User: The target is Immunity protein 50 from Pseudomonadota, possibly just one domain of it, and the binder is a nanobody. Both are numbered sequentially along the chain shown. What is this target, and what does the site look like?
Target sequence: MKLAKNYLSGSKFISDLYGEDLSFDGVNLQEVSFGWNGPIAKLRFSMKDFPLVPPRKWEGLNAVQVELSAFPLSEVVLPKFGSGNKCDLTIEFFVEDSCFTVKISGDSEASFKALTVNVDKVSAYLRE
Starting binder sequence: EVQLVESGGGLVQAGGSLRLSCVASGIDIPNLVLAWYRQPPGNERDWVATIGREKAMYADSVKGRFTVSRDNAKNTLYLQMNSLEPEDTATYYCWDGPNKIWGQGTLVTVSS

Structure prediction before any mutation:
């Protein structure tokens, strides 16, 4: 599995919303930040698709934004940062190391390891 | 309900050692990622150390002096602090990042 949803903290809502095939392929990255105090990565991105059966509170909205955090970080590599933001986000959990590897590929490229990856926020908005 | 309670803080002379404890309740700590942060007087909280299932990571300022460990049977996280310096004076907090829960803190004062 390219997305380790069984190990992601806070993932129940988004997993229920998108089902078994939840993936972060083809997302639009809006922000990637790194902070020393953790050390921590924060990712904010828009999902490729709006869910087929959205919550009632999302009526009239057409896009989903997700915020993730990952910490503490190690092995941070940022080979490519460009003007395009369409990327695949791969999150793998390696049981032997009890460690996540996060990879961003596509218009930009980055990778890092973390001991935990968390879904901090899932929200909807109207994209014109 | 998840709670984290720190203890073991106190006054110690420079060069001394101290062991902090963080007892978790309302959640079992096997497979949890737990951290120690510290807040020096008048400053922001700074990361100290994090322990996952089998790995620990440390801030550069404490590497080689501090060791984080856990006792799953006692549901307790430990911070062993050796070779303490006055700059280690701070309130030390235990943190559960996934549940976003902080402990109340325990004060460590290192006299010169």
């Amino acid at each position: 599995m390219k997305l380790a949803k069984n190990y992601l903290s806070g993932s129940k809502f988004i997993s229920d919303l998108y089902g078994e095939d939840l993936s972060f392929d083809g997302v639009n990255l809006q922000e990637v930040s790194f902070g020393w105090n953790g050390p921590i990565a924060k990712l904010r991105f828009s999902m490729k698709d709006f869910p087929l059966v959205p919550p009632r509170k999302w009526e009239g909205l057409n896009a989903v934004q997700v915020e993730l955090s990952a910490f503490p970080l190690s092995e941070v590599v940022l080979p490519k940062f460009g003007s395009g933001n369409k990327c695949d986000l791969t999150i793998e959990f390696f049981v032997e190391d009890s460690c996540f590897t996060v990879k961003i590929s596509g218009d930009s490229e980055a990778s890092f390891k973390a001991l935990t990856v968390n879904v901090d926020k899932v929200s909807a908005y109207l994209r014109e | 309900e998840v709670q984290l309670v720190e203890s073991g803080g106190g006054l110690v002379q420079a060069g001394g050692s101290l062991r902090l404890s963080c007892v978790a309740s309302g959640i079992d700590i096997p497979n949890l990622v737990l951290a120690w942060y510290r807040q020096p007087p008048g400053n922001e909280r700074d990361w100290v150390a994090t322990i996952g299932r089998e790995k620990a990571m440390y801030a550069d300022s404490v590497k080689g002096r501090f060791t984080v460990s856990r006792d799953n049977a006692k549901n307790t996280l430990y911070l062993q602090m050796n070779s303490l310096e006055p700059e280690d004076t701070a309130t030390y907090y235990c943190w559960d990042g996934p549940n976003k829960i902080w402990g109340q803190g325990t004060l460590v004062t290192v006299s010169s």

Model: Immunity proteins protect bacteria from toxins made by themselves or their kin. The site here is mostly strand surface. The target's F71, F93 and L115 offer greasy contact, its S9, S69, S98, T116 and N118 are polar, and its D120 is negatively charged. A loop with N37, G38, P39 and P72 forms one edge.

In the starting model, the binder's W47 covers that loop, V33 and K55 rest on L115, T50 and M57 meet P72, W95 lies on F71, P98 touches S9, and K100 forms a salt bridge with D120. The structures and every effect on binding described here are computed from modelled interfaces, not measured. Whether any design really binds is unknown.

User: Step 1 combines G52→P + K55→L, both in CDR2. What happens?

Model: In the template, G52 only grazes the target's L115, while K55 lies against it. Predicted affinity falls sharply, and the template stays as it was. The model gives no dependable placement for either new residue, so there are no new contacts to read. Proline is much stiffer than glycine, which may disturb this loop, but the pair was not separated.

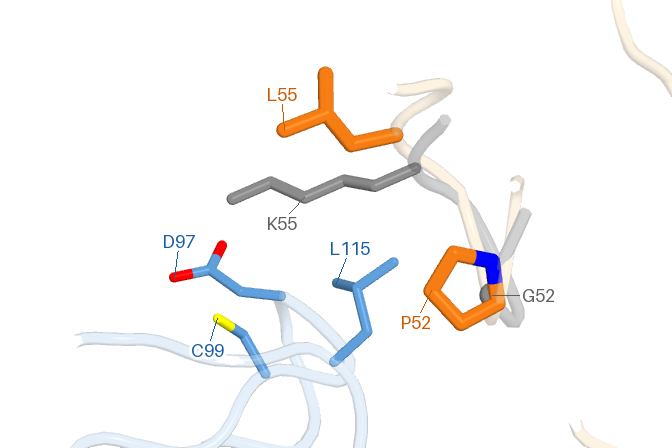
G52→P and K55→L near the target's D97, C99 and L115, laid onto the earlier design's pose, with old side chains gray, new ones orange and target residues blue. Here and below, any dashes link polar atoms that lie close in one sampled model; some don't hold up in repeat predictions, and the text doesn't count them.

User: Step 2 moves to CDR3, with G97→D + K100→R. What do those residues do beforehand?

Model: G97 brushes the target's F71, and K100 pairs with D120. With both mutations, predicted affinity falls, so neither is kept. The new side chains have no reliable modelled position. One plausible reason is that D97 adds negative charge to a region where the target already has D120. Arginine keeps lysine's positive charge, so lost charge at position 100 is not the explanation.

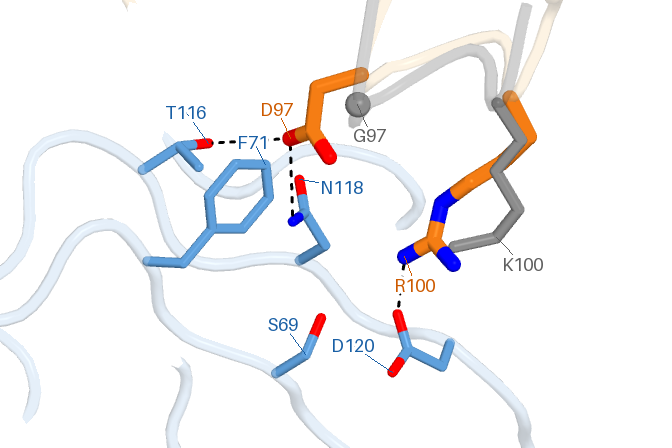
G97→D and K100→R beside the target's S69, F71, T116, N118 and D120.

User: Step 3 is M57→F + G97→T, again on the starting design. How does that pair do?

Model: M57 sits against the target's P72, and G97 touches F71 lightly. The predicted affinity drops by a large margin, leaving the template unchanged. Neither replacement is placed with confidence. Phenylalanine is bulkier and more rigid than methionine, so it may fit poorly near P72, though threonine could share the blame.

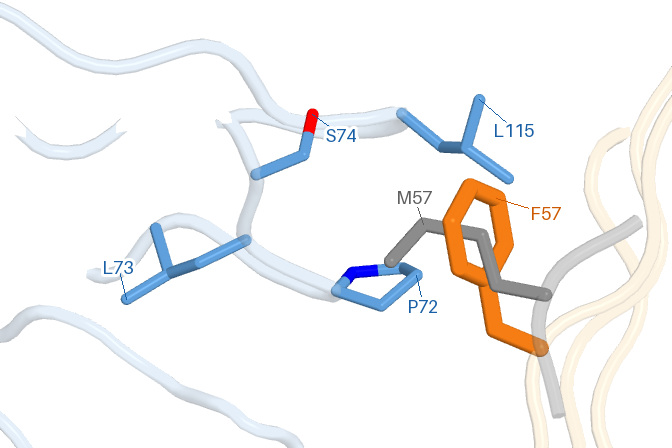
M57→F near the target's P72, L73, S74 and L115.

User: Step 4 puts M57→F with a different partner, P98→G. What does P98 contribute?

Model: P98 rests on the target's S9, while M57 has its contact with P72. This combination also brings a large fall in predicted affinity, and it is dropped. No trustworthy new contacts emerge. Glycine has no side chain to replace proline's contact with S9, which may add to any misfit from F57; the two effects cannot be divided.

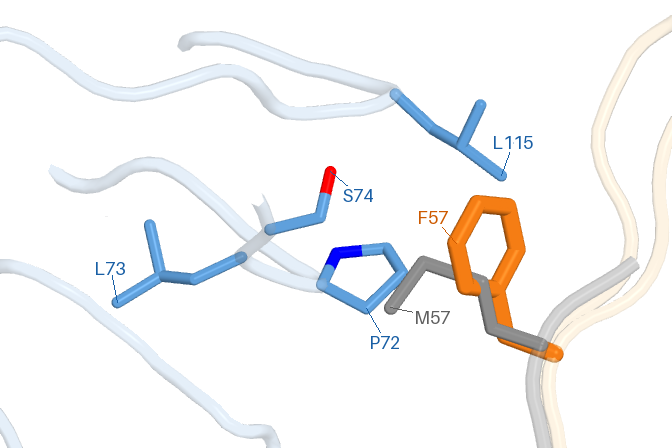
M57→F, shown with the target's P72, L73, S74 and L115.

User: Step 5 is V33→A + P98→I. One residue shrinks and the other changes shape. What follows?

Model: V33 contacts the target's L115 and T116, and P98 contacts S9. Predicted affinity rises, so both mutations enter the template. A33 now meets F71 and T116, I98 reaches N118 as well as S9, and the unchanged R53 gains contact with F93. The smaller alanine may allow a closer approach to F71, while isoleucine offers a flexible greasy side chain. The gain belongs to the pair.

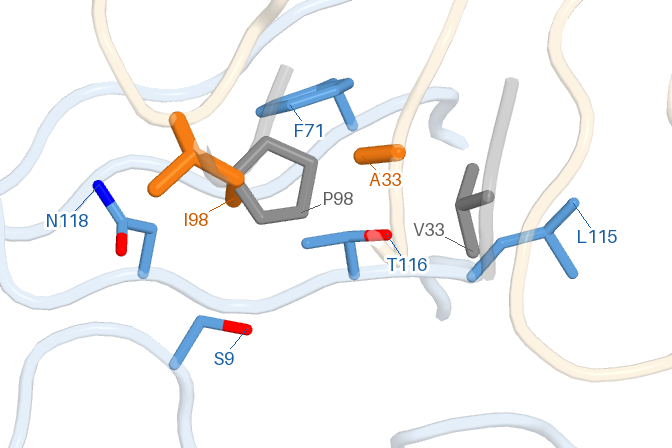
V33→A and P98→I around the target's S9, F71, L115, T116 and N118.

User: From that template, step 6 tries A56→L + I98→N. What is at stake?

Model: A56 just skims the target's L115, while I98 covers S9 and N118. Predicted affinity falls steeply, and I98 and A56 remain. L56 still only skims L115. N98 hydrogen-bonds S9 through both side chain and backbone, but contact with N118 disappears, as do A33's with F71 and R53's with F93. The new polar contact probably does not make up for those losses; which mutation causes them is unclear.

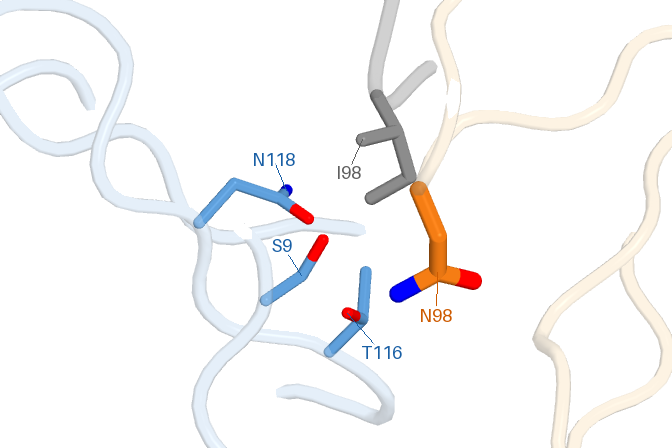
I98→N near the target's S9, T116 and N118.

User: Step 7 keeps I98→N but pairs it with G97→R. How does a long, charged side chain behave there?

Model: G97 grazes the target's F71 and N118, and I98 touches S9 and N118. The prediction is for lower affinity, so the template holds. Yet R97 hydrogen-bonds S69, T116 and N118 and lies against F71, while N98 hydrogen-bonds S9 and N118. A35 and T50 also reach F71. Against that, A33 leaves F71, W47 loses a hydrogen bond to G38's backbone, and K100 loses its salt bridge with D120. That lost charge pairing may outweigh the gains.

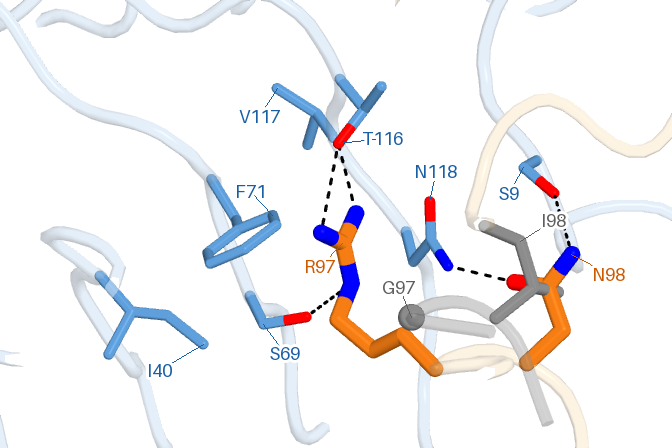
G97→R and I98→N among the target's S9, I40, S69, F71, T116, V117 and N118.

User: Step 8 is Y58→F + G97→R + I98→D. Does Y58 touch the target at all?

Model: Not steadily; G97 and I98 have the same contacts as before step 7. Predicted affinity falls again, and none of the three mutations is adopted. R97 hydrogen-bonds S69 and T116 and covers F71 and N118, D98 hydrogen-bonds S9 and N118, and A35 and T50 gain F71. A33's contact with F71, R53's with F93 and W47's bond to G38's backbone are lost. F58 still has no steady contact. The contacts do not clearly explain the fall.

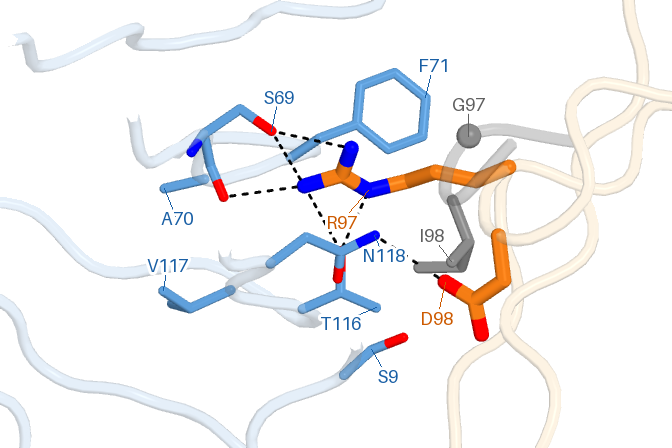
G97→R and I98→D beside the target's S9, S69, A70, F71, T116, V117 and N118.

User: Step 9 changes A56→G + M57→Q + I98→N. What does each old side chain offer?

Model: A56 skims the target's L115, M57 now covers both P72 and L115, and I98 sits on S9 and N118. Together the mutations lower predicted affinity, so the template is unchanged. Q57 keeps P72 and hydrogen-bonds the backbone of L73, but gives up L115. N98 has only slight contact with S9 and N118, and G56 is no closer to L115 than A56 was. T50 does gain F71. Replacing greasy side chains with polar ones probably weakens the contact here.

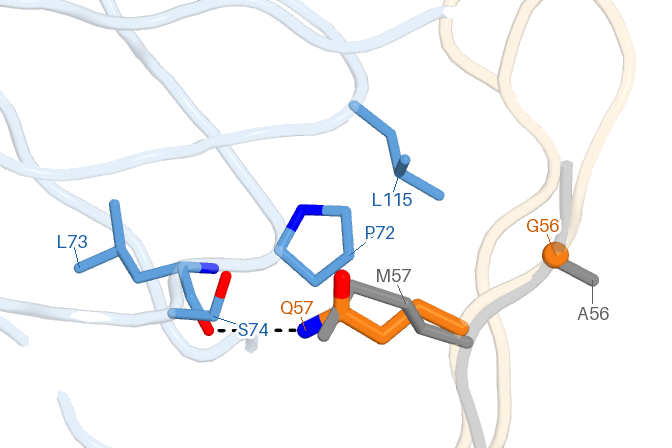
A56→G and M57→Q near the target's P72, L73, S74 and L115.

User: Step 10 is A56→F + I98→Q + K100→R. What about that set?

Model: A56 has its light contact with the target's L115, I98 meets S9 and N118, and K100 hydrogen-bonds S69 while pairing with D120. Predicted affinity falls by a wide margin, and the set is rejected. The model cannot place the new residues dependably. F56 is far bulkier than alanine, a possible source of strain, but nothing here isolates it from the other two mutations.

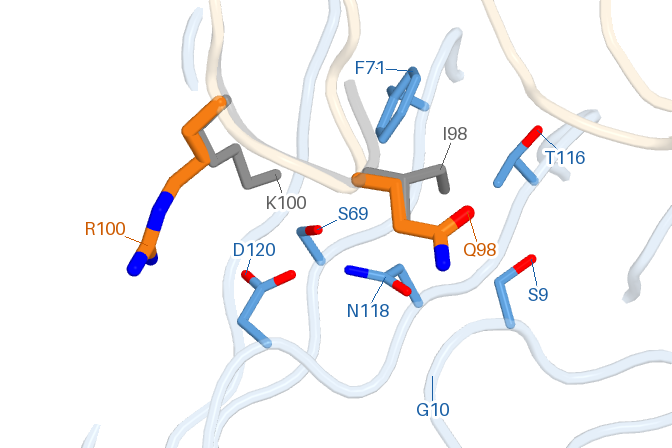
I98→Q and K100→R near the target's S9, G10, S69, F71, T116, N118 and D120, laid onto the earlier design's pose.

User: Step 11 tries M57→W + K100→R. Could a larger aromatic ring use the greasy patch?

Model: M57 already covers the target's P72 and L115, and K100 holds S69 and D120. The result is a large drop in predicted affinity, so M57 and K100 stay. Neither new side chain has a reliable position. Tryptophan's size and rigidity may be too much for this spot, although R100 changes alongside it.

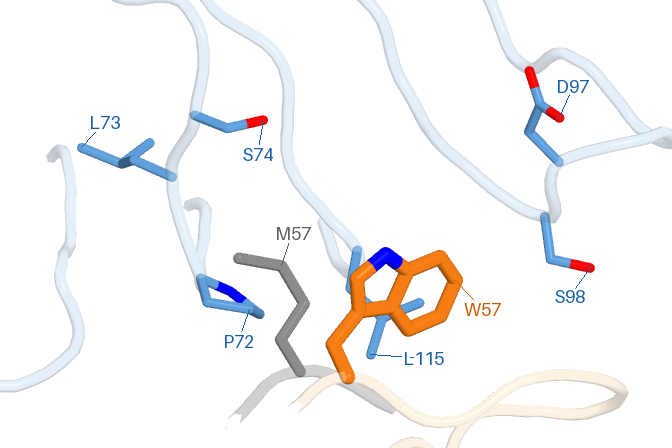
M57→W beside the target's P72, L73, S74, D97, S98 and L115.

User: Step 12 is T50→S + M57→F. What does T50 do?

Model: T50 rests on the target's P72, next to M57's contact with P72 and L115. Predicted affinity falls heavily, and neither mutation is carried forward. Again, no new contacts can be trusted. Serine lacks threonine's methyl group and so offers less greasy surface, while F57 is bulky; either could contribute.

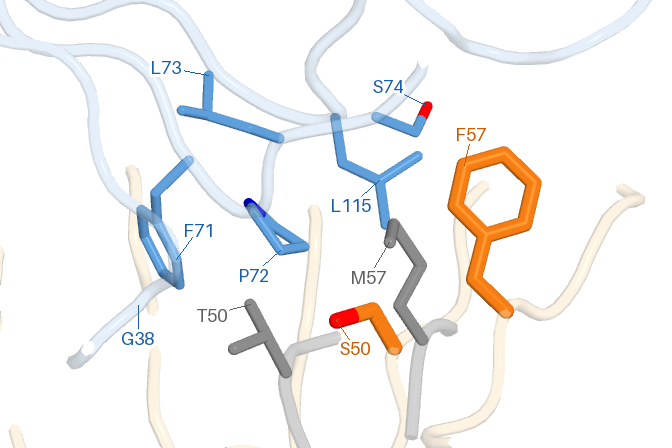
T50→S and M57→F near the target's G38, F71, P72, L73, S74 and L115.

User: Step 13 brings G97→R back, now with G52→A + E54→D. What are the starting contacts?

Model: G52 and G97 make only light contacts, with the target's L115 and with F71 and N118 respectively. E54 hydrogen-bonds S98 and lies against it. Predicted affinity rises, and all three mutations join the template. A52 now rests on L115, and D54 keeps the hydrogen bond to S98. R97 hydrogen-bonds S69 and T116 and lies along F71 and T116; W47 and T50 also reach F71, and T50 reaches L115. Some contacts go: A33 with F71, I98 with N118, and W47's bond to G38's backbone. Arginine's length and polar end probably suit this mixed surface, but steps 7 and 8 show that it does not guarantee a gain.

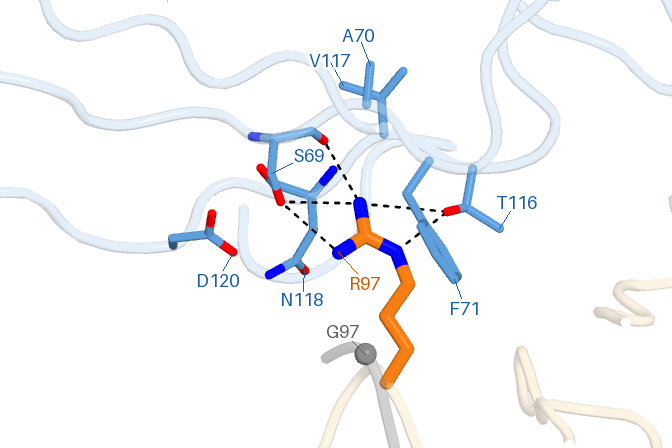
G97→R among the target's S69, A70, F71, T116, V117, N118 and D120.

User: On this new template, step 14 is D28→T + I98→D. How do those two fare?

Model: D28 has no steady contact, and I98 now only brushes the target's S9 and N118. Predicted affinity rises, so T28 and D98 are carried forward. D98 hydrogen-bonds S9 and N118, and R97 gains contact with N118. A polar side chain plausibly suits that polar pair better than isoleucine in this context. T28 still touches nothing steadily, so the contacts do not show what it adds.

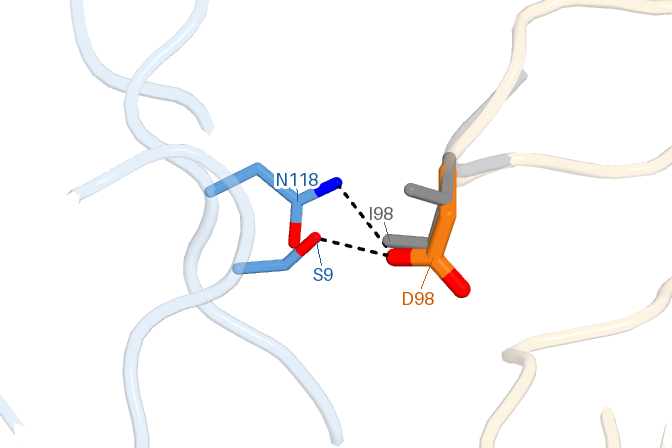
I98→D beside the target's S9 and N118.

User: Step 15 is T50→Y + R97→Q. What do the current residues hold?

Model: T50 covers the target's F71, P72 and L115; R97 hydrogen-bonds S69 and T116 and lies against F71, T116 and N118. Predicted affinity falls markedly, and the template keeps both. Y50 retains T50's contacts and adds T116, including a hydrogen bond. Q97, however, only grazes S69 and F71. A52 loses L115, W95 loses F71, and D98 loses its bond to N118. Shorter, uncharged glutamine probably cannot replace arginine's reach, though Y50 may also disturb the fit.

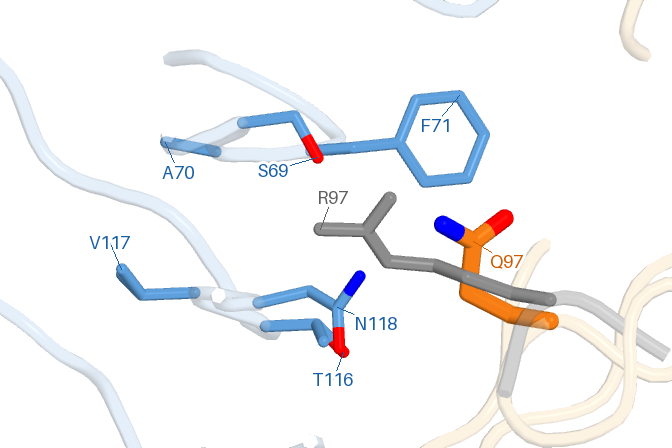
R97→Q near the target's S69, A70, F71, T116, V117 and N118.

User: Step 16 puts two charged residues into CDR2: I51→K + A52→E. What happens around L115?

Model: I51 lightly touches the target's L115, and A52 rests on it. This pair gives a large fall in predicted affinity, so I51 and A52 remain. K51 has no steady contact; E52 covers L115 and T116. Meanwhile T50 loses L115, K55 loses its contact with S98, and R97 loses its bond to S69's backbone. Charge beside greasy L115 is a likely problem, but the two mutations are not separated.

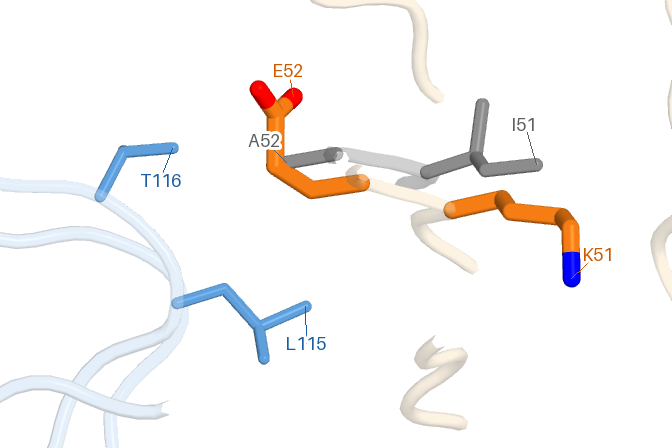
I51→K and A52→E near the target's L115 and T116.

User: Step 17 is W95→F + R97→H, so both positions keep some of their character. Is that enough?

Model: W95 lies on the target's F71, and R97 spans S69, F71, T116 and N118. Predicted affinity falls strongly, and the template stands. F95 has no steady contact, and H97 keeps only F71. W47 loses F71, and T50 loses both F71 and L115. The smaller ring and shorter side chain probably leave too much of this surface uncovered, with no way to split the blame.

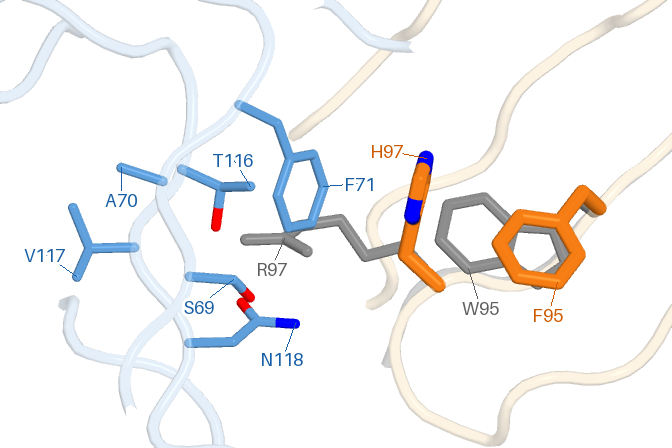
W95→F and R97→H beside the target's S69, A70, F71, T116, V117 and N118.

User: Which design comes out best, and how does it compare with the start?

Model: The best is the template formed at step 14, with T28, A33, A52, D54, R97 and D98 in place of the original residues. Its predicted affinity is far higher than the starting design's, and its modelled interface is confident.
Best binder sequence: EVQLVESGGGLVQAGGSLRLSCVASGITIPNLALAWYRQPPGNERDWVATIARDKAMYADSVKGRFTVSRDNAKNTLYLQMNSLEPEDTATYYCWDRDNKIWGQGTLVTVSS

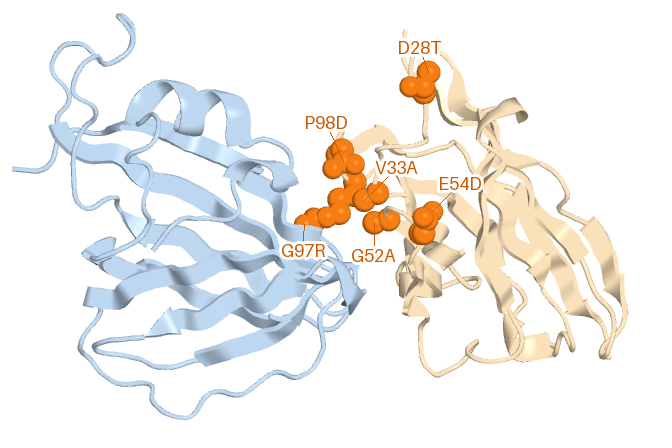
The whole complex, with the target pale blue, the binder pale orange and the side chains that differ from the start shown as orange spheres.

User: What does this target want from a binder, then?

Model: The predictions favor a greasy center with polar contacts around it. W47 covers the target's N37–P39 loop, P72 and F71, while W95 also covers F71. T50 and M57 fill the space around P72 and L115, and small A52 sits on L115. At 57, flexible methionine is favored: phenylalanine and tryptophan came with large falls every time, and glutamine with a fall, though always alongside other mutations. Serine and tyrosine at 50 carry the same caveat.

Around that center, R53 contacts F93 and hydrogen-bonds S98 and the backbone of L115, while K55 hydrogen-bonds D97's backbone. R97 suits the surface formed by S69, F71, T116 and N118, but its benefit depends on its partners. D98 suits S9 and N118 in the best design, yet aspartate was also part of a losing set in step 8. Isoleucine was useful there earlier, so that position depends on context too. K100 is best kept for its salt bridge with D120; arginine there never appeared in an improved design, but was never tested alone.

The predictions advise against bulky aromatics at 57, charged residues at 51 and 52 near L115, and shortening W95 and R97 together. They also teach caution about counting hydrogen bonds: several losing designs gained them while giving up other contacts.